A binder at this site has to pair with a cluster of charged side chains while also covering the exposed aromatic and aliphatic groups nearby. The site lies on signal recognition particle protein Srp19 from a Candidatus Bathyarchaeota archaeon, and the binder is a nanobody. Every structure and every verdict on binding comes from computation rather than measurement.

Target sequence: MRKKRRLVFWPAYFESNNTRGEGRRVPKAQAIRSVSIGELYRAAEELELNPELKPSSAYTKKPWDRTGSVIVNKAKSKTLTTTEIASRIRSNRSKR

Starting nanobody: QVKLEESGGGLVQAGGSLRLSCAASGRTEWLFRMGWFRQTPGKERELVAAIFLLPGSTHYADSVKGRFTISRDNAKSTVYLQMNSLKPEDTAVYYCAAEDDSGDGLYWGPGTQVTVSS

Predicted complex (target, then binder):
Amino acid sequence: MRKKRRLVFWPAYFESNNTRGEGRRVPKAQAIRSVSIGELYRAAEELELNPELKPSSAYTKKPWDRTGSVIVNKAKSKTLTTTEIASRIRSNRSKR
Amino acid sequence: QVKLEESGGGLVQAGGSLRLSCAASGRTEWLFRMGWFRQTPGKERELVAAIFLLPGSTHYADSVKGRFTISRDNAKSTVYLQMNSLKPEDTAVYYCAAEDDSGDGLYWGPGTQVTVSS
């Protein structure tokens, strides 16, 4: 049996331009336009989720690939964690 | 606004070493990735090495693995490229690049020439 569960988060979960069928996992009112993997990682780190960054495997000749996923150990439900991350991304954007 | 300034380029004999530095200034607190690209005339810029500033993980082009090392100075928002066992095919203009975490900021330095003579 798995001793620890891990949650995977993708920028698409938070993307206001996506329908739920395209991968959005928060209500549109809580979503963020053009979410990057960097914003996702920073939010998870600031929430003390001890994130692991998994950049896309397509880091090839293209200058900067902004895709990938962030993996955290499960401490709360995925739904609650998703909401907290979205809120942190929005907060960080307001600081800019 | 992030400004990048490279240093450390020059002429070196094959088999030698150079250390490039790239200092970032301005609003550097939101930077997520920094790295080095190189370009020869008539070719596209190619990635040489990159470092993700928050997690610290690195990536290298296959052509430089084992010879080049990217690192950063946490206190100064500076990245370094240690280039060992240099070959004539490493001759290029080397550009520092940085990206912030929002995806809106992509910054390039003016470039520094590295010339490796046989």
């Amino acid at each position: 049996m798995r001793k620890k569960r891990r949650l995977v988060f993708w920028p698409a979960y938070f993307e206001s331009n996506n329908t739920r069928g395209e991968g959005r996992r928060v209500p549109k009112a809580q979503a963020i336009r053009s979410v990057s993997i960097g914003e996702l990682y920073r939010a998870a780190e600031e929430l003390e989720l001890n994130p692991e960054l998994k950049p896309s495997s397509a880091y090839t000749k293209k200058p900067w690939d902004r895709t990938g996923s962030v993996i955290v150990n499960k401490a709360k439900s995925k739904t609650l964690t998703t909401t907290e991350i979205a809120s942190r991304i929005r907060s960080n954007r307001s600081k800019r | 606004q992030v400004k990048l300034e490279e240093s450390g380029g020059g002429l070196v004999q094959a088999g030698g070493s150079l250390r490039l530095s790239c200092a970032a200034s301005g609003r550097t607190e939101w930077l997520f990735r920094m790295g080095w690209f190189r370009q020869t005339p008539g070719k596209e810029r190619e990635l040489v090495a990159a470092i993700f500033l928050l997690p610290g993980s690195t990536h290298y082009a296959d052509s430089v693995k084992g010879r080049f090392t990217i690192s950063r100075d946490n206190a100064k928002s500076t990245v370094y490229l240690q280039m060992n066992s240099l070959k004539p095919e490493d001759t290029a203009v080397y550009y520092c690049a940085a990206e912030d975490d929002s995806g809106d900021g992509l910054y390039w330095g003016p470039g520094t020439q590295v010339t490796v003579s046989s």

Numbering runs sequentially along each chain, without an antibody scheme. At the start, binder Trp30 and Asp101 engage target Arg42 and Arg96. Binder Phe32, Phe52, Leu54 and Pro55 cover the area around target Tyr41 and Leu53, while binder Arg33, Phe37 and Glu99 meet the target loop bearing Trp64. Each design is built on and compared with the reference, the best sequence so far, which is initially the starting nanobody.

## Design 1

Arg33Leu + Asp104Arg is predicted to boost binding. In CDR1, Arg33 lies against target Trp64 and hydrogen-bonds to the backbone of target Asp65; leucine gives up that bond but covers both Pro63 and Trp64, a plausible nonpolar match. In CDR3, Asp104 only grazes target Arg66, and its replacement sits near the like charge of target Arg93, which offers no evident advantage. Neither swap is isolated, and both enter the reference.

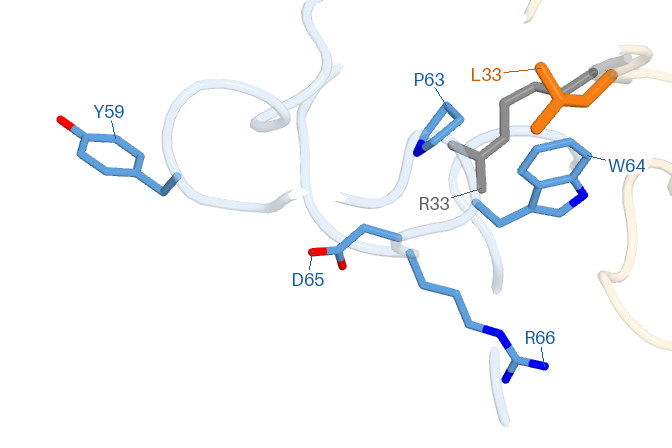
Arg33Leu beside target Pro63, Trp64 and Asp65, with the old side chain in gray, the new one in orange and target residues in blue. Throughout, dashed lines are the polar contacts of just the one model drawn; the text counts only contacts that most of the models share.

## Design 2

Phe32Val + Leu33Phe + Phe52Asn is predicted to diminish binding sharply, and no reliable pose emerges. In the reference, binder Phe32 rests on target Gly38 and Tyr41, and binder Phe52 on target Leu53. Removing both rings probably strips away nonpolar cover, while the new ring at 33 may crowd target Pro63 and Trp64.

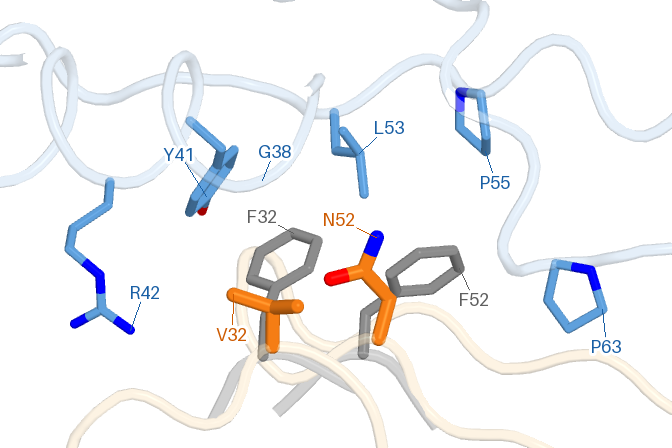
Phe52Asn and Phe32Val, overlaid on the reference pose, near target Gly38, Tyr41 and Leu53.

## Design 3

On its own, Arg104Asn is predicted to diminish binding. The swap removes a CDR3 positive charge near target Arg93, and the asparagine finds no lasting partner. Elsewhere, binder Phe52 gains target Pro55 while binder Trp30 loses target Lys95. Relieving repulsion should help, so the local contacts do not explain the result. Arg104 stays.

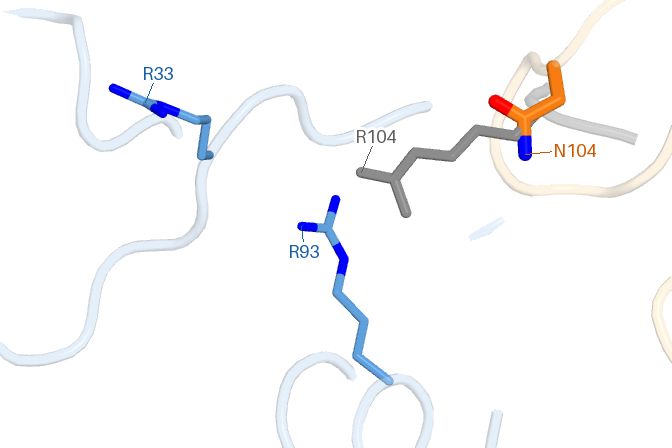
Arg104Asn with target Arg33 and Arg93.

## Design 4

Together, Phe52Leu + Ser57Asn + Asp101Leu is predicted to diminish binding greatly, leaving the nanobody's placement uncertain. Asp101 in CDR3 forms salt bridges with target Arg42 and Arg96, which leucine cannot replace. That loss is a likely cause, although the CDR2 ring against target Leu53 also goes. Binder Ser57 has no consistent contact to lose.

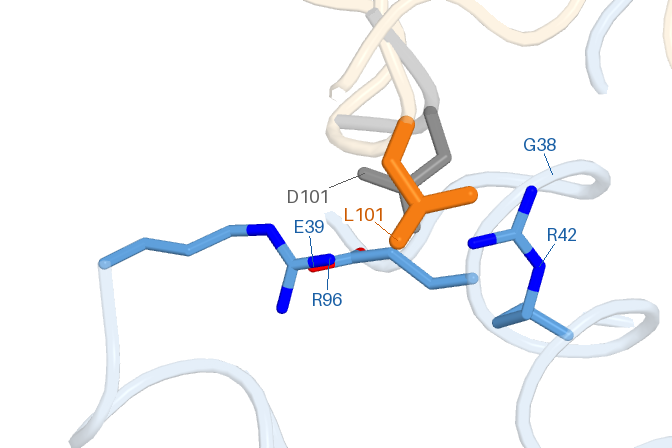
Asp101Leu among target Gly38, Glu39, Arg42 and Arg96.

## Design 5

The single swap Trp30Phe is predicted to diminish binding severely, with no dependable model of the complex. Trp30 in CDR1 spreads across target Arg42, Asn92, Lys95 and Arg96, and its backbone hydrogen-bonds to Arg42. A broad, electron-rich indole suits such long cationic side chains, and the smaller phenyl ring appears to be an inadequate substitute.

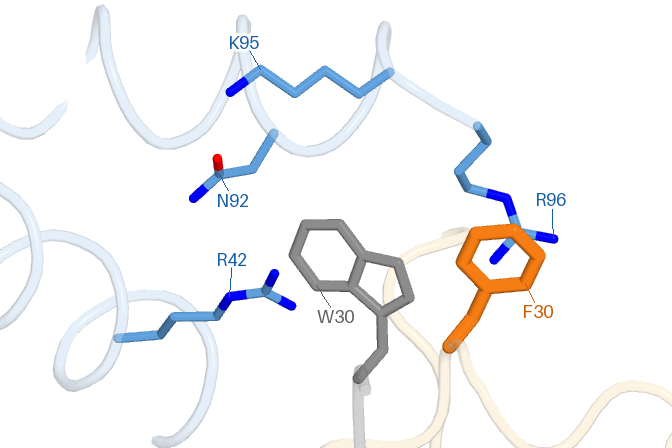
Trp30Phe beside target Arg42, Asn92, Lys95 and Arg96.

## Design 6

Trp30Tyr + Phe52Leu + Leu54Arg is predicted to diminish binding by a wide margin, and its pose is unresolved. Leu54 in CDR2 lies against target Tyr41 and Arg42, so an arginine there could bring like charges together. The binder also loses its indole at 30 and its ring at 52, and the effects cannot be separated here.

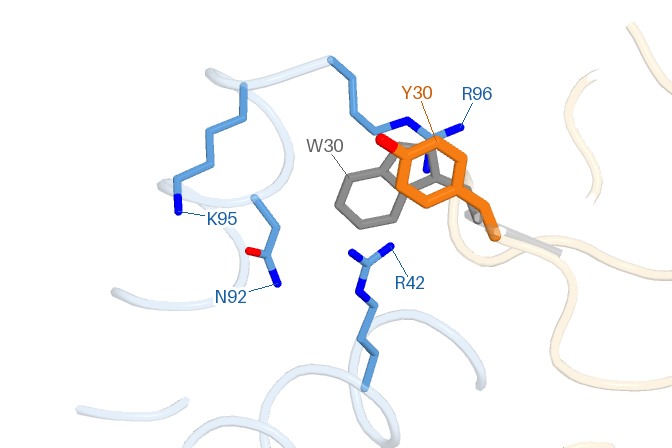
Trp30Tyr with target Arg42, Asn92, Lys95 and Arg96.

## Design 7

The pair Pro55Asn + Arg104Tyr is predicted to diminish binding steeply and yields no trustworthy pose. Binder Pro55 sits on target Tyr41 and Leu53; a polar, more flexible asparagine may lose that fit and loosen CDR2. Replacing binder Arg104, already unfavorable in design 3, may add to the cost.

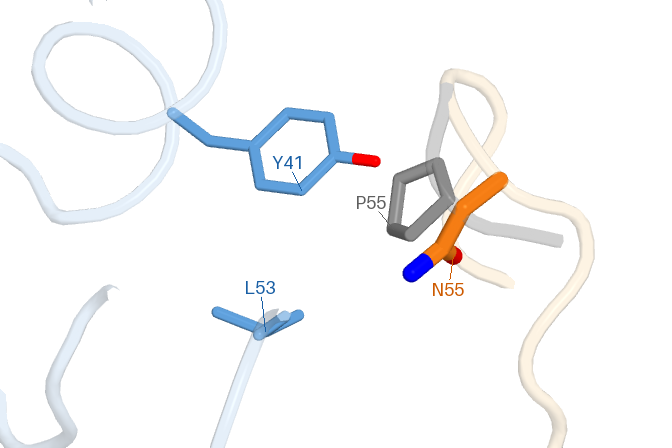
Pro55Asn next to target Tyr41 and Leu53.

## Design 8

Phe32Leu + His59Asn is predicted to diminish binding heavily, and the nanobody cannot be placed with confidence. Binder Phe32 covers target Gly38 and Tyr41, while His59 in CDR2 touches target Pro63. Glycine leaves a helix surface open, and a flat ring may fill that space better than leucine, though either swap could be responsible.

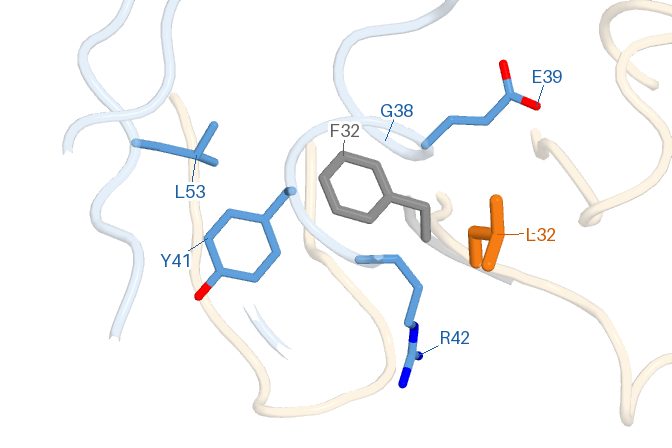
Phe32Leu near target Gly38, Tyr41 and Leu53.

## Design 9

In combination, Leu33Ile + Phe52Val + Leu54Trp is predicted to diminish binding. Binder Ile33 keeps target Trp64 but loses Pro63, and binder Val52 scarcely reaches target Leu53. Binder Trp54 only brushes target Tyr41 and Glu45, whereas leucine rests on Tyr41 and Arg42. The backbone hydrogen bonds from binder Trp30 and Leu31 to target Arg42 also disappear. All the new side chains are hydrophobic, which points to shape as the problem.

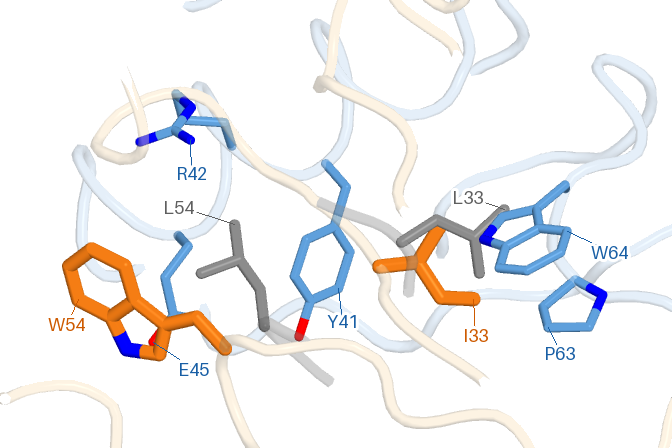
Leu54Trp and Leu33Ile with target Tyr41, Arg42, Glu45, Pro63 and Trp64.

## Design 10

Leu54Phe + Asp101Ser is predicted to diminish binding sharply. Binder Ser101 still touches target Gly38 and Glu39, but the salt bridges to Arg42 and Arg96 and the backbone bonds to Ser36 and Glu39 are gone. Binder Phe54 retains only target Tyr41, and binder Trp30 and Leu31 lose their backbone bonds to target Arg42. The network around that arginine seems to unravel, with both swaps possibly contributing.

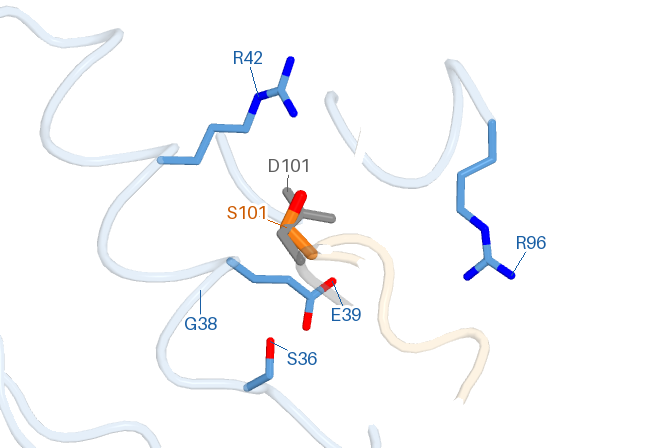
Asp101Ser among target Ser36, Gly38, Glu39, Arg42 and Arg96.

## Design 11

Taken alone, Trp30Tyr is predicted to diminish binding greatly, with no credible pose. Tyrosine offers a ring and a hydroxyl but presumably cannot span target Arg42, Asn92, Lys95 and Arg96 as the indole does. This swap would be enough to account for design 6, without showing that the others there are harmless.

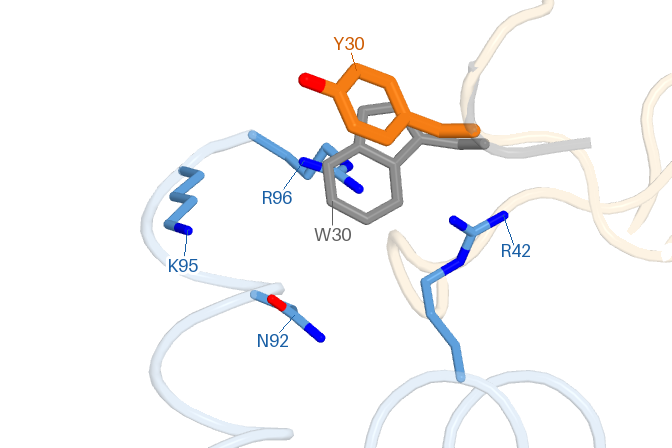
Trp30Tyr beside target Arg42, Asn92, Lys95 and Arg96.

## Design 12

Arg27Trp + Trp30Asp is predicted to diminish binding severely and leaves the complex poorly defined. Arg27 in CDR1 only skims target Lys95, so position 30 is the likelier cause. Aspartate complements the nearby target charges in principle, but it supplies little of the surface that tryptophan lays against them.

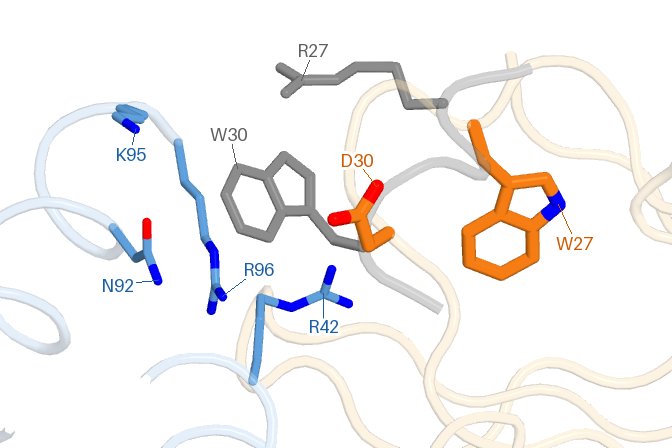
Trp30Asp and Arg27Trp, overlaid on the reference pose, near target Arg42, Asn92, Lys95 and Arg96.

## Design 13

The triple swap Trp30Pro + Leu54Ala + Asp101Glu is predicted to diminish binding drastically, and no pose is well supported. All three binder positions contact target Arg42 in the reference. Proline removes the indole and constrains the backbone, alanine shortens a nonpolar contact, and glutamate extends the acid's reach. Whether glutamate alone would be tolerated remains open.

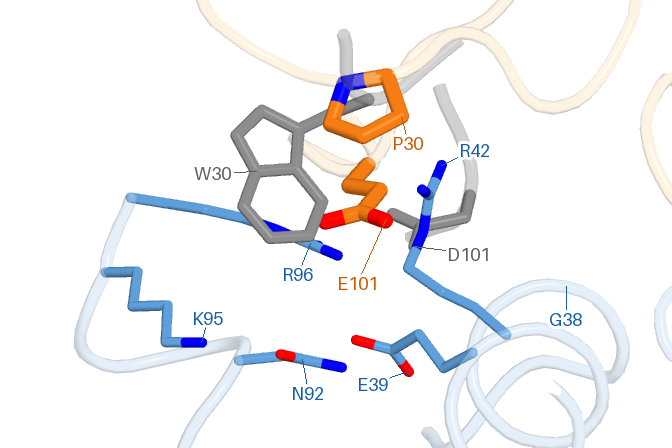
Asp101Glu and Trp30Pro, overlaid on the reference pose, near target Glu39, Arg42, Lys95 and Arg96.

## Design 14

Phe52Tyr is predicted to boost binding. The CDR2 ring keeps its contact with target Leu53 and now also reaches target Tyr59. The added hydroxyl apparently extends the side chain toward the target loop without sacrificing aromatic packing. Tyr52 joins the reference.

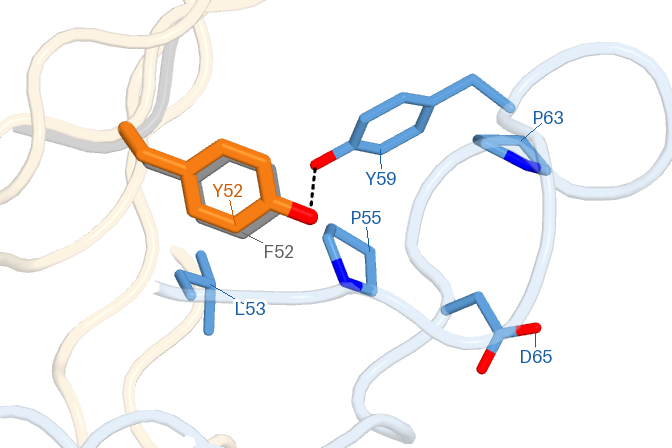
Phe52Tyr with target Leu53, Tyr59 and Pro63.

## Design 15

Arg27Leu + Leu54Phe + Glu99Met is predicted to diminish binding. In CDR3, Met99 exchanges a salt bridge with target Arg66 for contact with target Trp64, while binder Leu27 loses only marginal contacts. As in design 10, binder Phe54 keeps target Tyr41 but not Arg42, and binder Leu31 loses its backbone bond to that arginine. The recurrence casts suspicion on Leu54Phe without isolating it.

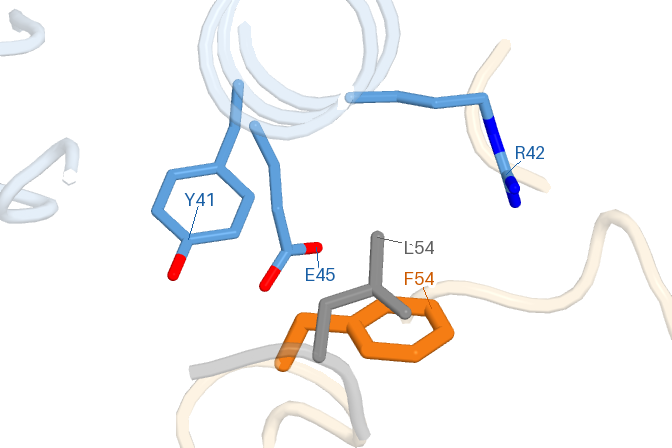
Leu54Phe beside target Tyr41, Arg42 and Glu45.

## Design 16

Together, Gly35Leu + Glu99Arg + Ser102Thr is predicted to boost binding. Binder Leu35 presses against target Trp64, which glycine hardly reaches, and framework Leu47 gains the same partner. Binder Arg99 forgoes the salt bridge to target Arg66 but lies along Trp64 and hydrogen-bonds to its backbone. In CDR3, Thr102 replaces serine's glancing contacts with packing against target Glu39 and a backbone bond to target Arg66. Fuller enclosure of Trp64 may explain the gain, though no swap can be credited alone. All three enter the reference.

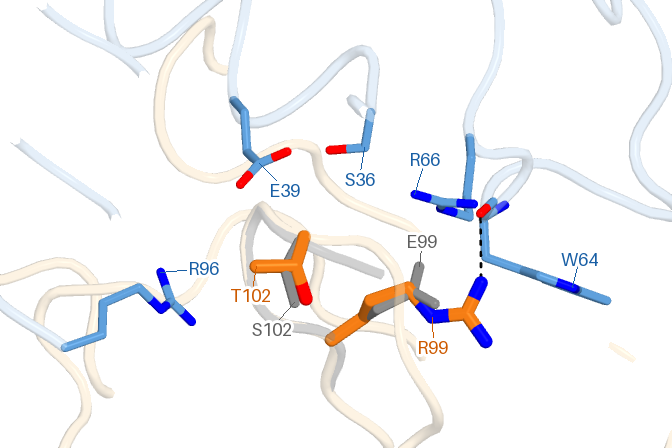
Ser102Thr and Glu99Arg with target Glu39, Trp64 and Arg66.

## Design 17

Leu35Trp is predicted to leave binding essentially unchanged. The larger side chain touches target Pro63 as well as Trp64, but binder Leu47 loses its contact with Trp64. The gain and loss may cancel in an already filled space, and the reference keeps Leu35.

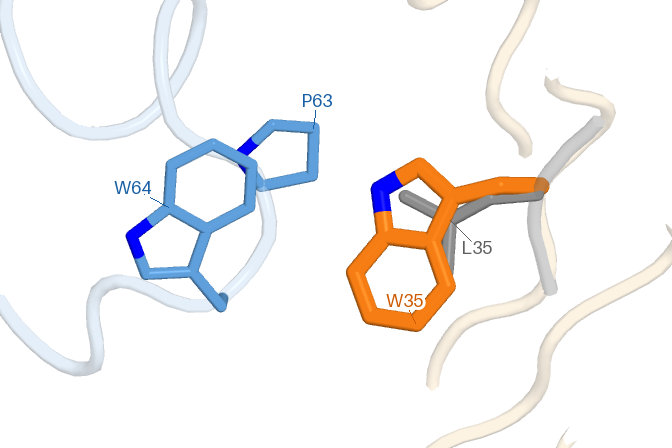
Leu35Trp next to target Pro63 and Trp64.

## Design 18

The pair Leu54Ile + Asp101Thr is predicted to diminish binding steeply, with no convincing bound arrangement. Neutral threonine cannot reproduce the salt bridges to target Arg42 and Arg96. Isoleucine branches closer to the backbone than leucine and may also fit less well against target Tyr41 and Arg42.

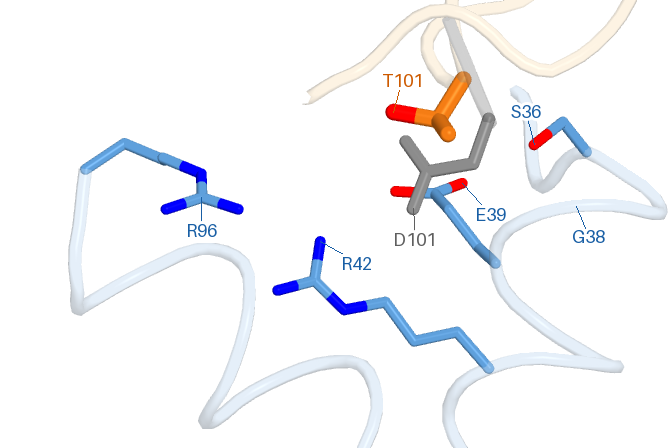
Asp101Thr among target Ser36, Gly38, Glu39, Arg42 and Arg96.

## Design 19

Glu29Asp + Pro55Ser is predicted to diminish binding greatly, and the pose is uncertain. Glu29 in CDR1 bonds to target Arg42 through its backbone, which aspartate could in principle still do. Loss of the binder's rigid proline against target Tyr41 and Leu53 is the likelier cause, consistent with design 7, though neither design changes it alone.

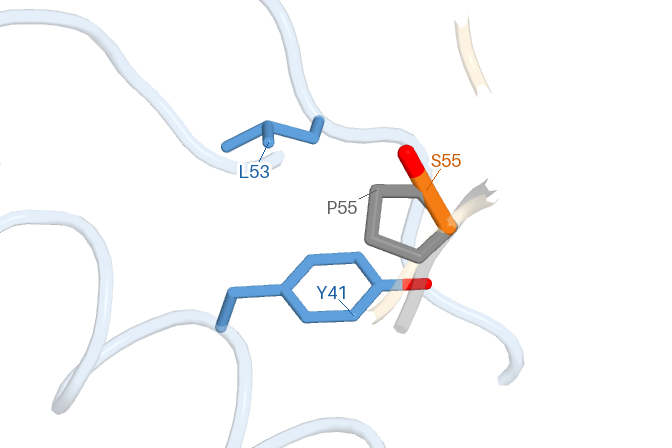
Pro55Ser next to target Tyr41 and Leu53.

## Final design and site requirements

Design 16 is the best overall, carrying Arg33Leu + Gly35Leu + Phe52Tyr + Glu99Arg + Ser102Thr + Asp104Arg. It is predicted to bind far better than the starting nanobody, and its interface is modelled with moderate confidence.

Final sequence: QVKLEESGGGLVQAGGSLRLSCAASGRTEWLFLMLWFRQTPGKERELVAAIYLLPGSTHYADSVKGRFTISRDNAKSTVYLQMNSLKPEDTAVYYCAARDDTGRGLYWGPGTQVTVSS

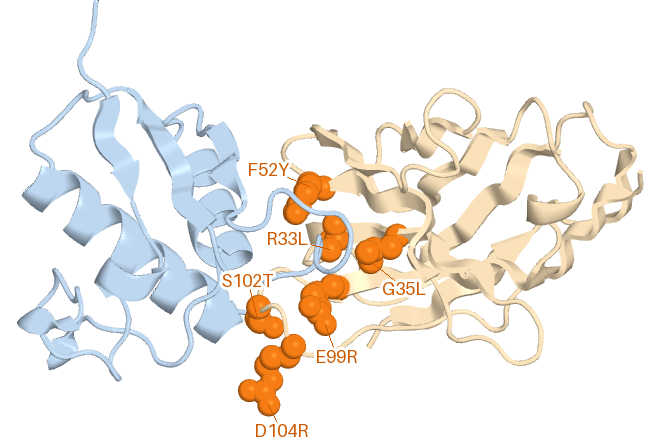
The final complex, with the target in pale blue, the binder in pale orange and side chains that differ from the start as orange spheres.

At the target's basic patch around Arg42 and Arg96, the predictions favor a broad indole at binder position 30 and a short acid at 101. The case for tryptophan is the firmest, because phenylalanine and tyrosine each fall far short as single swaps. Over target Gly38, Tyr41 and Leu53, they favor closely fitting nonpolar residues, namely binder Phe32, Leu54 and Pro55, although these, like Asp101, are changed only in combinations. Tyrosine is preferred at binder position 52, where in the final model it touches target Leu53 and hydrogen-bonds to the backbone of target Pro63.

Around target Trp64, the favored arrangement is a nonpolar lining of binder Leu33, Leu35, Phe37 and Leu47, joined by Arg99, with no benefit from extra bulk at 35. Binder Thr102 adds contact with target Glu39, and arginine is preferred to asparagine at 104 for unclear reasons. The predictions argue against shrinking the binder's interface aromatics, neutralizing Asp101, replacing Pro55 or reshaping Leu54, even with residues of similar chemistry.